Nanobody variants against a DUF4288 domain-containing protein

A tryptophan on a strand near the C-terminus marked the site on this target, a DUF4288 domain-containing protein from Blastopirellula. It shared the surface with other aromatic side chains and many acidic ones. All structures and binding outcomes here came from a computational model that judged predicted interfaces, and none was measured.

Target sequence: MSDPSTYFLMVELKPTADSAFNPEEVSGIFTHCFAPTGDFYEAVKMCEAAVAEQKLELVNIEWCILFDTFDWTPEDQAVHSKLRQKSIRTGEVCFGDMITWGDEDEEE

Starting nanobody: EVQLVESGGGLVKPGGSLRLSCAASGFTSSIIIMAWFRQAPGKEREFVSAIELLGITQYVDSVKGRFTISRDNAKNSLYLQMNSLRAEDTAVYYCAAEGRYYRRGSITKYWGQGTLVTVSS

The predicted pose of the binder on its target:
């Protein structure tokens, strides 16, 4: 009830030449993130800025929804609460584990 | 050609269990959301459960605690473990998948042909 509002996002990213990912081998990246704001447009803007700081391109926002309105199972909520709390503490967008695609398709 | 093929349906007694599977093929990129829907005779198709690429799950209230969705990303396979089955669970169960691109909210793009689950004494 007294928790600050945060947005929960799932995004698709694409590496640039300056990123930590090789764009010849990684075609796309999926991750969750939290934005520490209760304003939808601010959450999107913060996410865009944080992605750019990683030298990545924001391709798509699969969803952007208030943490409290998402229908969490208790297990999933517990797992993702750590990342959310980090985002709240730092005041910054925090990204979860990144799943790349193209890795399996680009191997032998 | 994108294809979803369900299996595992059948006849089971109330209180019993059944495991559904769905094999997805023909996708050229990651499948963001895989889901189960069901349609009982004479009723609208309804959402049952979904699991997204990174593992978050959702369930309709009527199946929470009884059904467990899972997926194997390496095989593009989707599963539904159904326990404590009730007569009200009788329906054709459909596998659904969303493609790579999506802007806002989830929109199911692809459907399987369905597998029949009958829960009867």
């Amino acid at each position: 009830m007294s928790d600050p509002s945060t947005y929960f996002l799932m995004v698709e990213l694409k590496p640039t030449a300056d990123s930590a990912f090789n764009p010849e081998e990684v075609s796309g990246i999926f991750t969750h993130c939290f934005a520490p704001t209760g304003d939808f447009y601010e959450a999107v803007k913060m996410c865009e800025a944080a992605v750019a700081e990683q030298k990545l391109e924001l391709v798509n926002i699969e969803w952007c929804i208030l943490f409290d309105t998402f229908d969490w199972t208790p297990e999933d909520q517990a797992v993702h609460s750590k990342l959310r709390q980090k985002s709240i503490r730092t005041g910054e967008v925090c990204f979860g584990d990144m799943i790349t695609w193209g890795d399996e398709d680009e191997e032998e | 050609e994108v294809q979803l093929v369900e299996s595992g349906g059948g006849l089971v007694k109330p209180g019993g269990s059944l495991r559904l599977s769905c094999a997805a093929s023909g996708f050229t990129s990651s499948i963001i959301i895989m889901a189960w829907f069901r349609q009982a005779p004479g009723k609208e198709r309804e959402f049952v459960s979904a699991i997204e690429l990174l593992g978050i799950t959702q369930y309709v209230d009527s199946v929470k605690g009884r059904f467990t969705i899972s997926r194997d990303n390496a095989k593009n396979s989707l599963y539904l473990q159904m326990n404590s089955l009730r007569a009200e669970d009788t329906a054709v169960y459909y596998c659904a998948a969303e493609g790579r691109y999506y802007r806002r909210g989830s929109i199911t793009k692809y459907w399987g042909q369905g597998t029949l689950v009958t829960v009867s004494s």

Numbering is sequential along each chain and follows no antibody scheme. At the start, the binder's S29 and R100 lay against that tryptophan, target W101. The binder's CDR2 covered strand residues including target M10, F30 and H32, and extended to the helical residues D76 and H80.

1. S30G, in CDR1, ranked about level with the starting design. The serine had only grazed target F30 and W101, and glycine made no lasting contact with the target. The serine side chain apparently contributed little, and the starting design remained the running best.

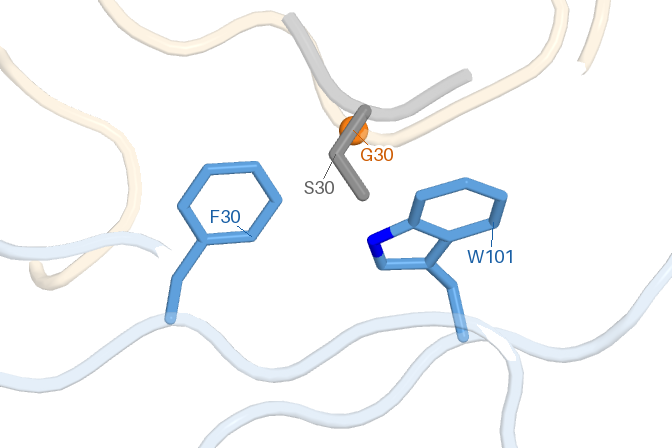
S30G beside target F30 and W101, with the old side chain in gray, the new one in orange and target residues in blue. Here and below, any dashes link polar atoms that lie close in one sampled model; the text counts only contacts that most of the models share.

2. L54Y, in CDR2, was predicted to impair binding severely. Leucine had nestled among target M10, T31, H32 and I99, whereas the tyrosine mutant could not be placed reliably on the target. A rigid ring with a polar tip was probably too much for this largely nonpolar space.

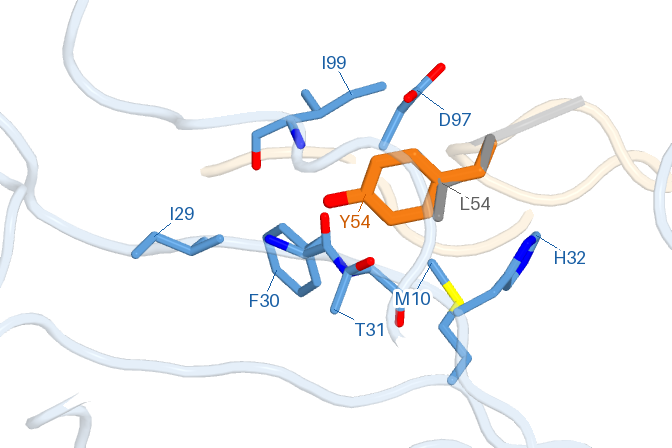
L54Y laid onto the earlier design's pose, among target residues including M10, T31, H32 and I99.

3. The CDR3 change R100P ranked far lower than the running best. Arginine had formed a salt bridge with target E12 while resting on W101, and with proline the model found no convincing complex. Proline offers neither the charge nor the reach, and it may also have distorted the loop.

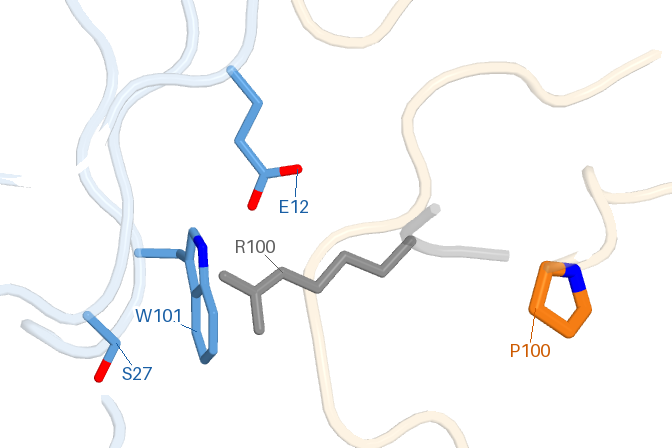
R100P laid onto the earlier design's pose, with target E12, S27 and W101.

4. S30P was predicted to improve binding greatly and became the running best. Where serine had scarcely reached target F30 and W101, proline packed against both. CDR3 also rearranged its contacts: binder R100 traded its salt bridge with target E12 for one with E62 and met N60, while binder R103 took over E12. Proline's nonpolar ring suits aromatic faces, and its restricted backbone may have steadied CDR1.

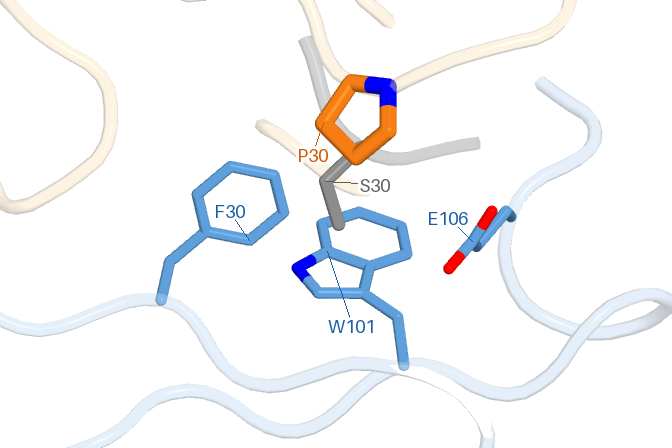
S30P with target F30, W101 and E106.

5. L54E, made on the design carrying P30, was predicted to be highly damaging. Leucine had contacted target M10, F30, T31, H32 and I99, and the mutant had no dependable binding orientation. The likely cost was stripping water from a carboxylate among mostly nonpolar neighbors, on a target that was already acidic.

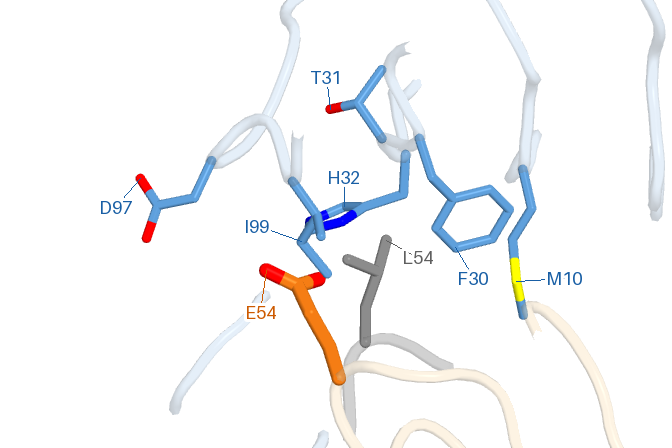
L54E with target M10, F30, T31, H32, D97 and I99.

6. L54V ranked far below the running best. The model could not settle on a complex, although valine preserved the hydrophobic character of the position. Being shorter and branched next to the backbone, it presumably could not fill the space that leucine had occupied between target M10, H32 and I99.

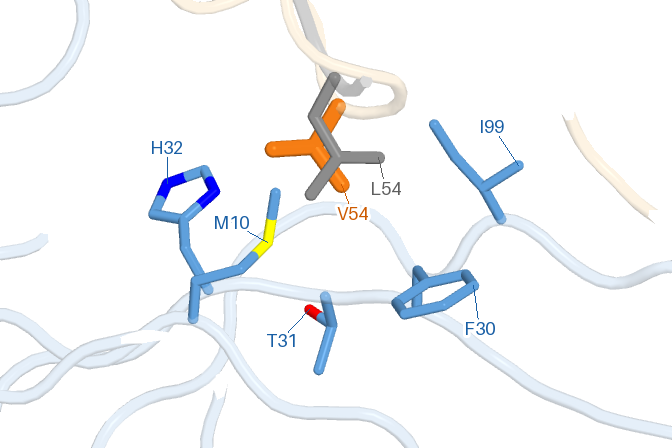
L54V with target M10, F30, T31, H32 and I99.

7. In CDR1, I32R was predicted to impair binding. Arginine kept isoleucine's contacts with target F30 and E62 and added a salt bridge to E62. However, the nanobody shifted: its Y101 met target W63, but its R100 lost N60 and E62, and its R103 lost E12. The new charge seems to have displaced interactions worth more than those it brought.

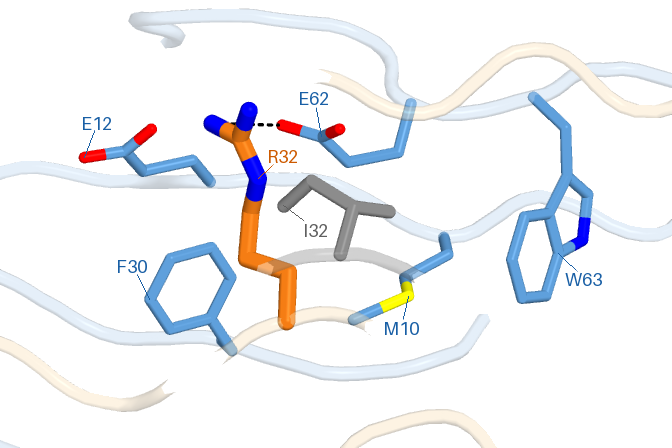
I32R with target M10, E12, F30, E62 and W63.

8. I107R, in CDR3, ranked higher and joined P30 in the running best. Isoleucine had only brushed target E62. Arginine lay along that residue, formed a salt bridge with its carboxylate and donated a hydrogen bond to its backbone. Unlike position 32, this position apparently let a long, positive side chain reach E62 without disturbing other contacts.

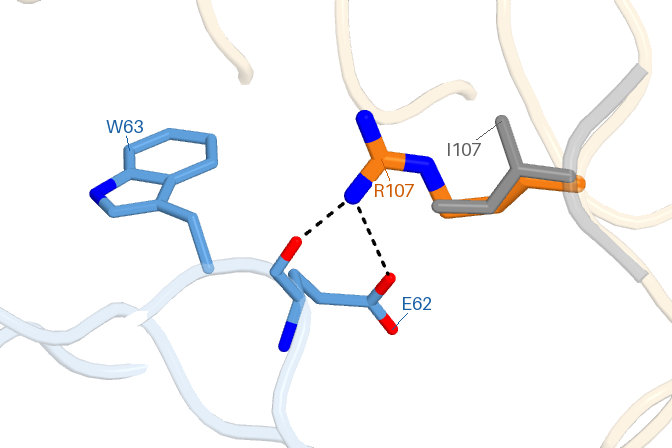
I107R with target E62 and W63.

9. A large loss of binding was predicted for R100L. In the running best, this arginine rested on target N60 and paired with E62, and the leucine mutant yielded no trustworthy placement. A hydrocarbon side chain seemed unable to stand in for it, even with binder R107 available to pair with the same glutamate.

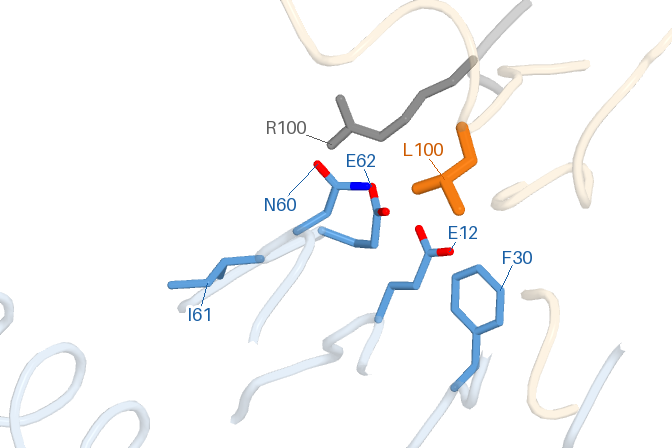
R100L laid onto the earlier design's pose, with target E12, F30, N60, I61 and E62.

10. R100P, now tried alongside P30 and R107, again ranked far lower. The change removed the side chain that engaged target N60 and E62, and no well-defined complex emerged. Since leucine had also fared badly, losing arginine was a simpler explanation than proline's backbone constraint alone.

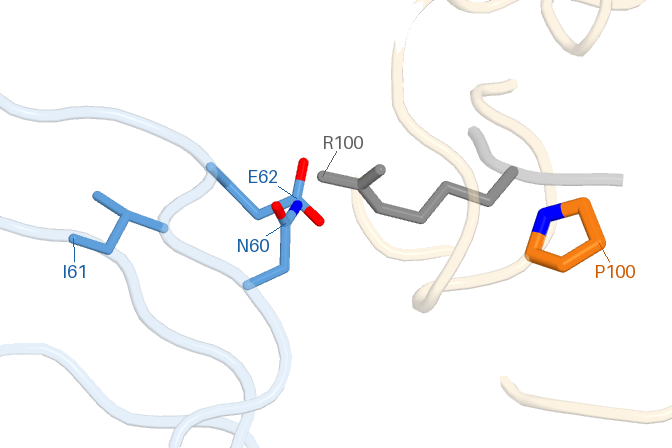
R100P with target N60, I61 and E62.

11. The CDR2 change E52V was predicted to be very damaging. Valine still touched target M10 and W63 but could not make glutamate's hydrogen bond to H32. The binder's S29, P30 and I56 also lost contact with target W101, F30 and H32, respectively, although its L53 gained I99 and its R100 gained a salt bridge with E12. The hydrogen bond may have helped align the loops on the target.

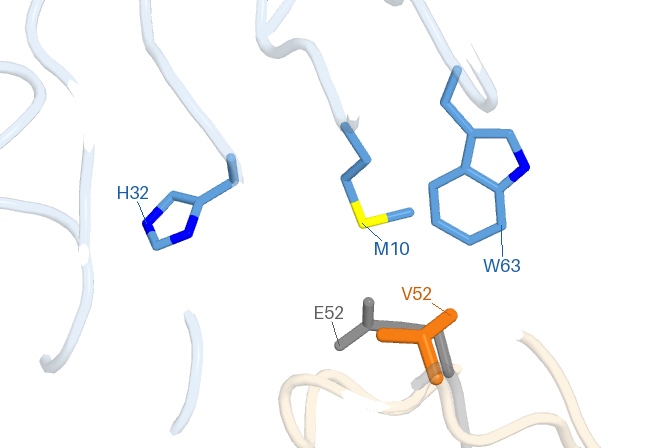
E52V with target M10, H32 and W63.

12. S29R, in CDR1, was predicted to be advantageous and was carried forward with P30 and R107. Arginine retained serine's contact with target W101 and added a salt bridge to E12. Binder R103 left W101, settled against target V59 and made a backbone hydrogen bond with N60. Arginine probably suited this spot because it can lie against an aromatic ring while its tip reaches an acid.

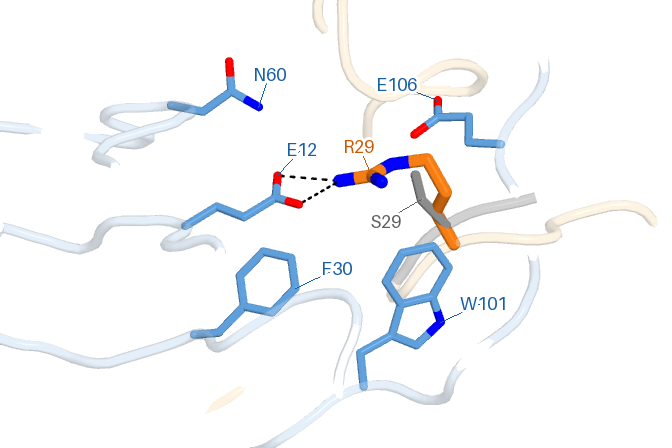
S29R with target E12, F30, N60, W101 and E106.

13. P30L ranked far lower than the new running best. Leucine touched target F30 and W101 just as proline had, so the local contacts did not explain the drop. Elsewhere some contacts formed, while binder I33, E52 and I56 lost their packing with target W63, M10 and D76, respectively. Taken with serine and glycine, the result suggested that proline's compact shape or rigidity mattered more than hydrophobicity alone.

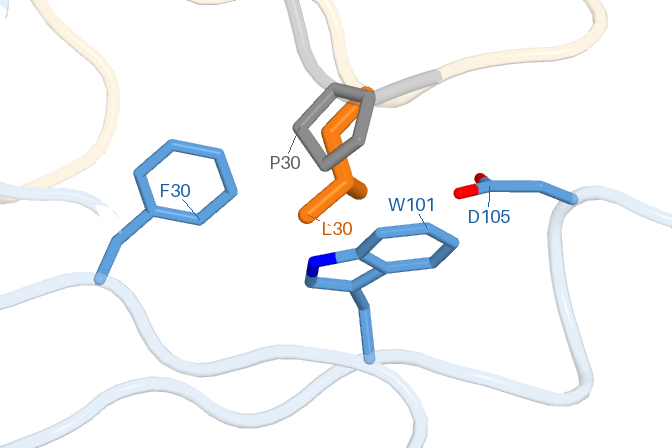
P30L with target F30, W101 and D105.

14. I56N, in CDR2, was predicted to impair binding. Isoleucine had sat in a largely aromatic pocket formed by target F8, H32, F70, W72, D76 and H80. Asparagine kept F70 and D76 and hydrogen-bonded to H80, but gave up F8, H32 and W72. The polar bond evidently did not repay the lost nonpolar packing.

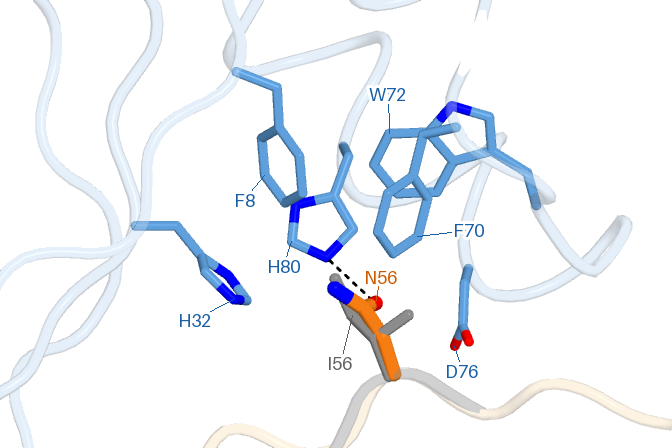
I56N with target F8, H32, F70, W72, D76 and H80.

15. I56L was predicted to be tolerated, ranking about the same, and the running best kept isoleucine. Leucine reached all the same target residues, including the rings that asparagine had missed. The pocket therefore appeared to favor an aliphatic side chain of this size, with little regard for where it branched.

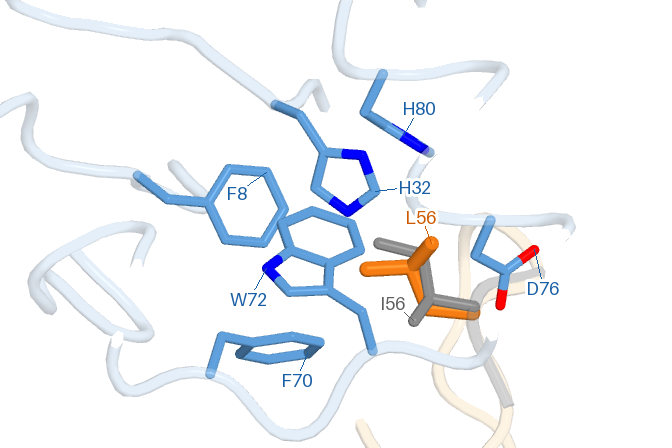
I56L with target F8, H32, F70, W72, D76 and H80.

16. L54M left predicted binding essentially unchanged and was not retained. Methionine preserved leucine's contacts with target M10, T31, H32 and I99 and also reached F30, while binder E52 lost target M10 and binder R103 lost its salt bridge with E106. A flexible, nonpolar chain could presumably adapt to this space in a way that tyrosine, glutamate and valine could not.

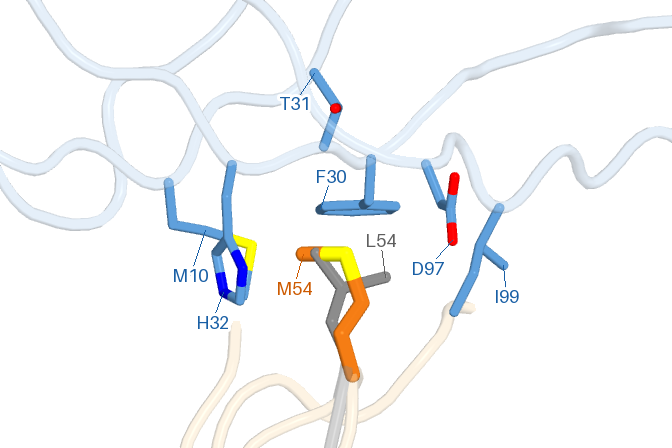
L54M with target M10, F30, T31, H32, D97 and I99.

17. The CDR2 mutant G55K ranked on a par with the running best and did not replace it. Like glycine, lysine made only glancing contact with target D76, and no salt bridge formed. Its charge probably remained in solvent, where it could add little.

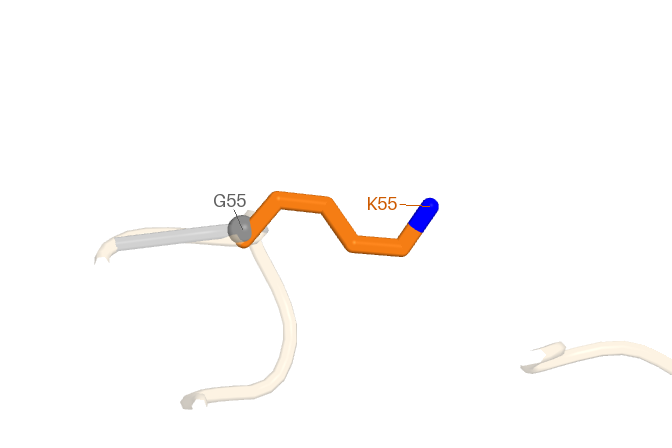
G55K, with no target residue near enough to be drawn.

18. Q58D, also in CDR2, was predicted to impair binding sharply. Glutamine had sat at the fringe of target F70 and D71, and aspartate put a negative charge close to D71. The nanobody moved, gaining contacts through its T57 and Y102 but losing the packing of its I33, E52 and R100 with target W63, M10 and N60, respectively. Repulsion at the rim plausibly unsettled the wider interface.

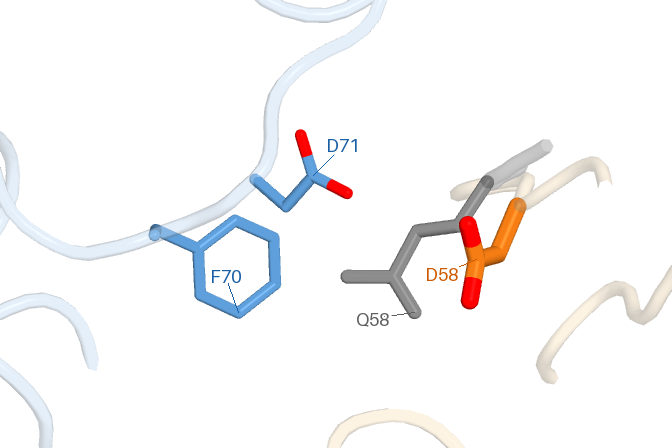
Q58D with target F70 and D71.

The best design overall was mutant 12, which carried S29R, S30P and I107R. It ranked far higher than the start, and its interface was predicted with confidence.

Final nanobody: EVQLVESGGGLVKPGGSLRLSCAASGFTRPIIIMAWFRQAPGKEREFVSAIELLGITQYVDSVKGRFTISRDNAKNSLYLQMNSLRAEDTAVYYCAAEGRYYRRGSRTKYWGQGTLVTVSS

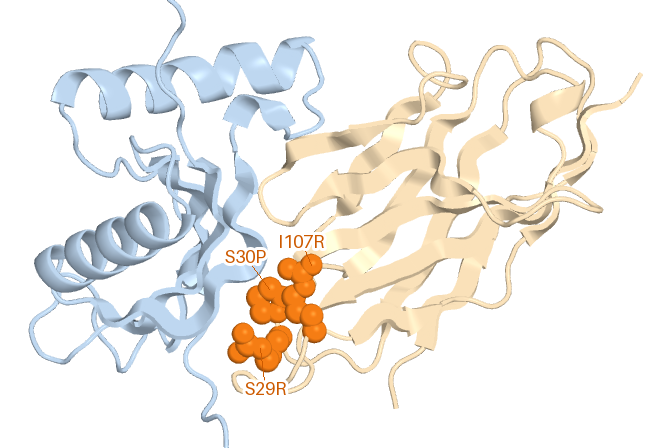
The whole final complex, with the target in pale blue, the binder in pale orange and the side chains that differ from the start as orange spheres.

The predictions favored a binder that fitted nonpolar side chains closely to the target's aromatic and hydrophobic patches. Binder position 30 did best with proline against target F30 and W101. Position 54 needed leucine or methionine among target M10, H32 and I99, and position 56 took isoleucine or leucine in the pocket lined by target F8, F70 and W72. Within this packing, glutamate was preferred at binder position 52, where it hydrogen-bonded to target H32.

The predictions also favored arginines that could reach particular acids: binder R29 with target E12, and binder R100 and R107 with target E62. Binder R103 paired with target E12 and E106, though it was never varied. Positive charge was not useful everywhere, since lysine at 55 added nothing and arginine at 32 shifted the complex and ranked lower. The other binder changes to avoid, by these predictions, were replacing P30, E52 or R100, putting a bulky aromatic, short or acidic residue at 54, making 56 polar, and placing an acid at 58 beside target D71.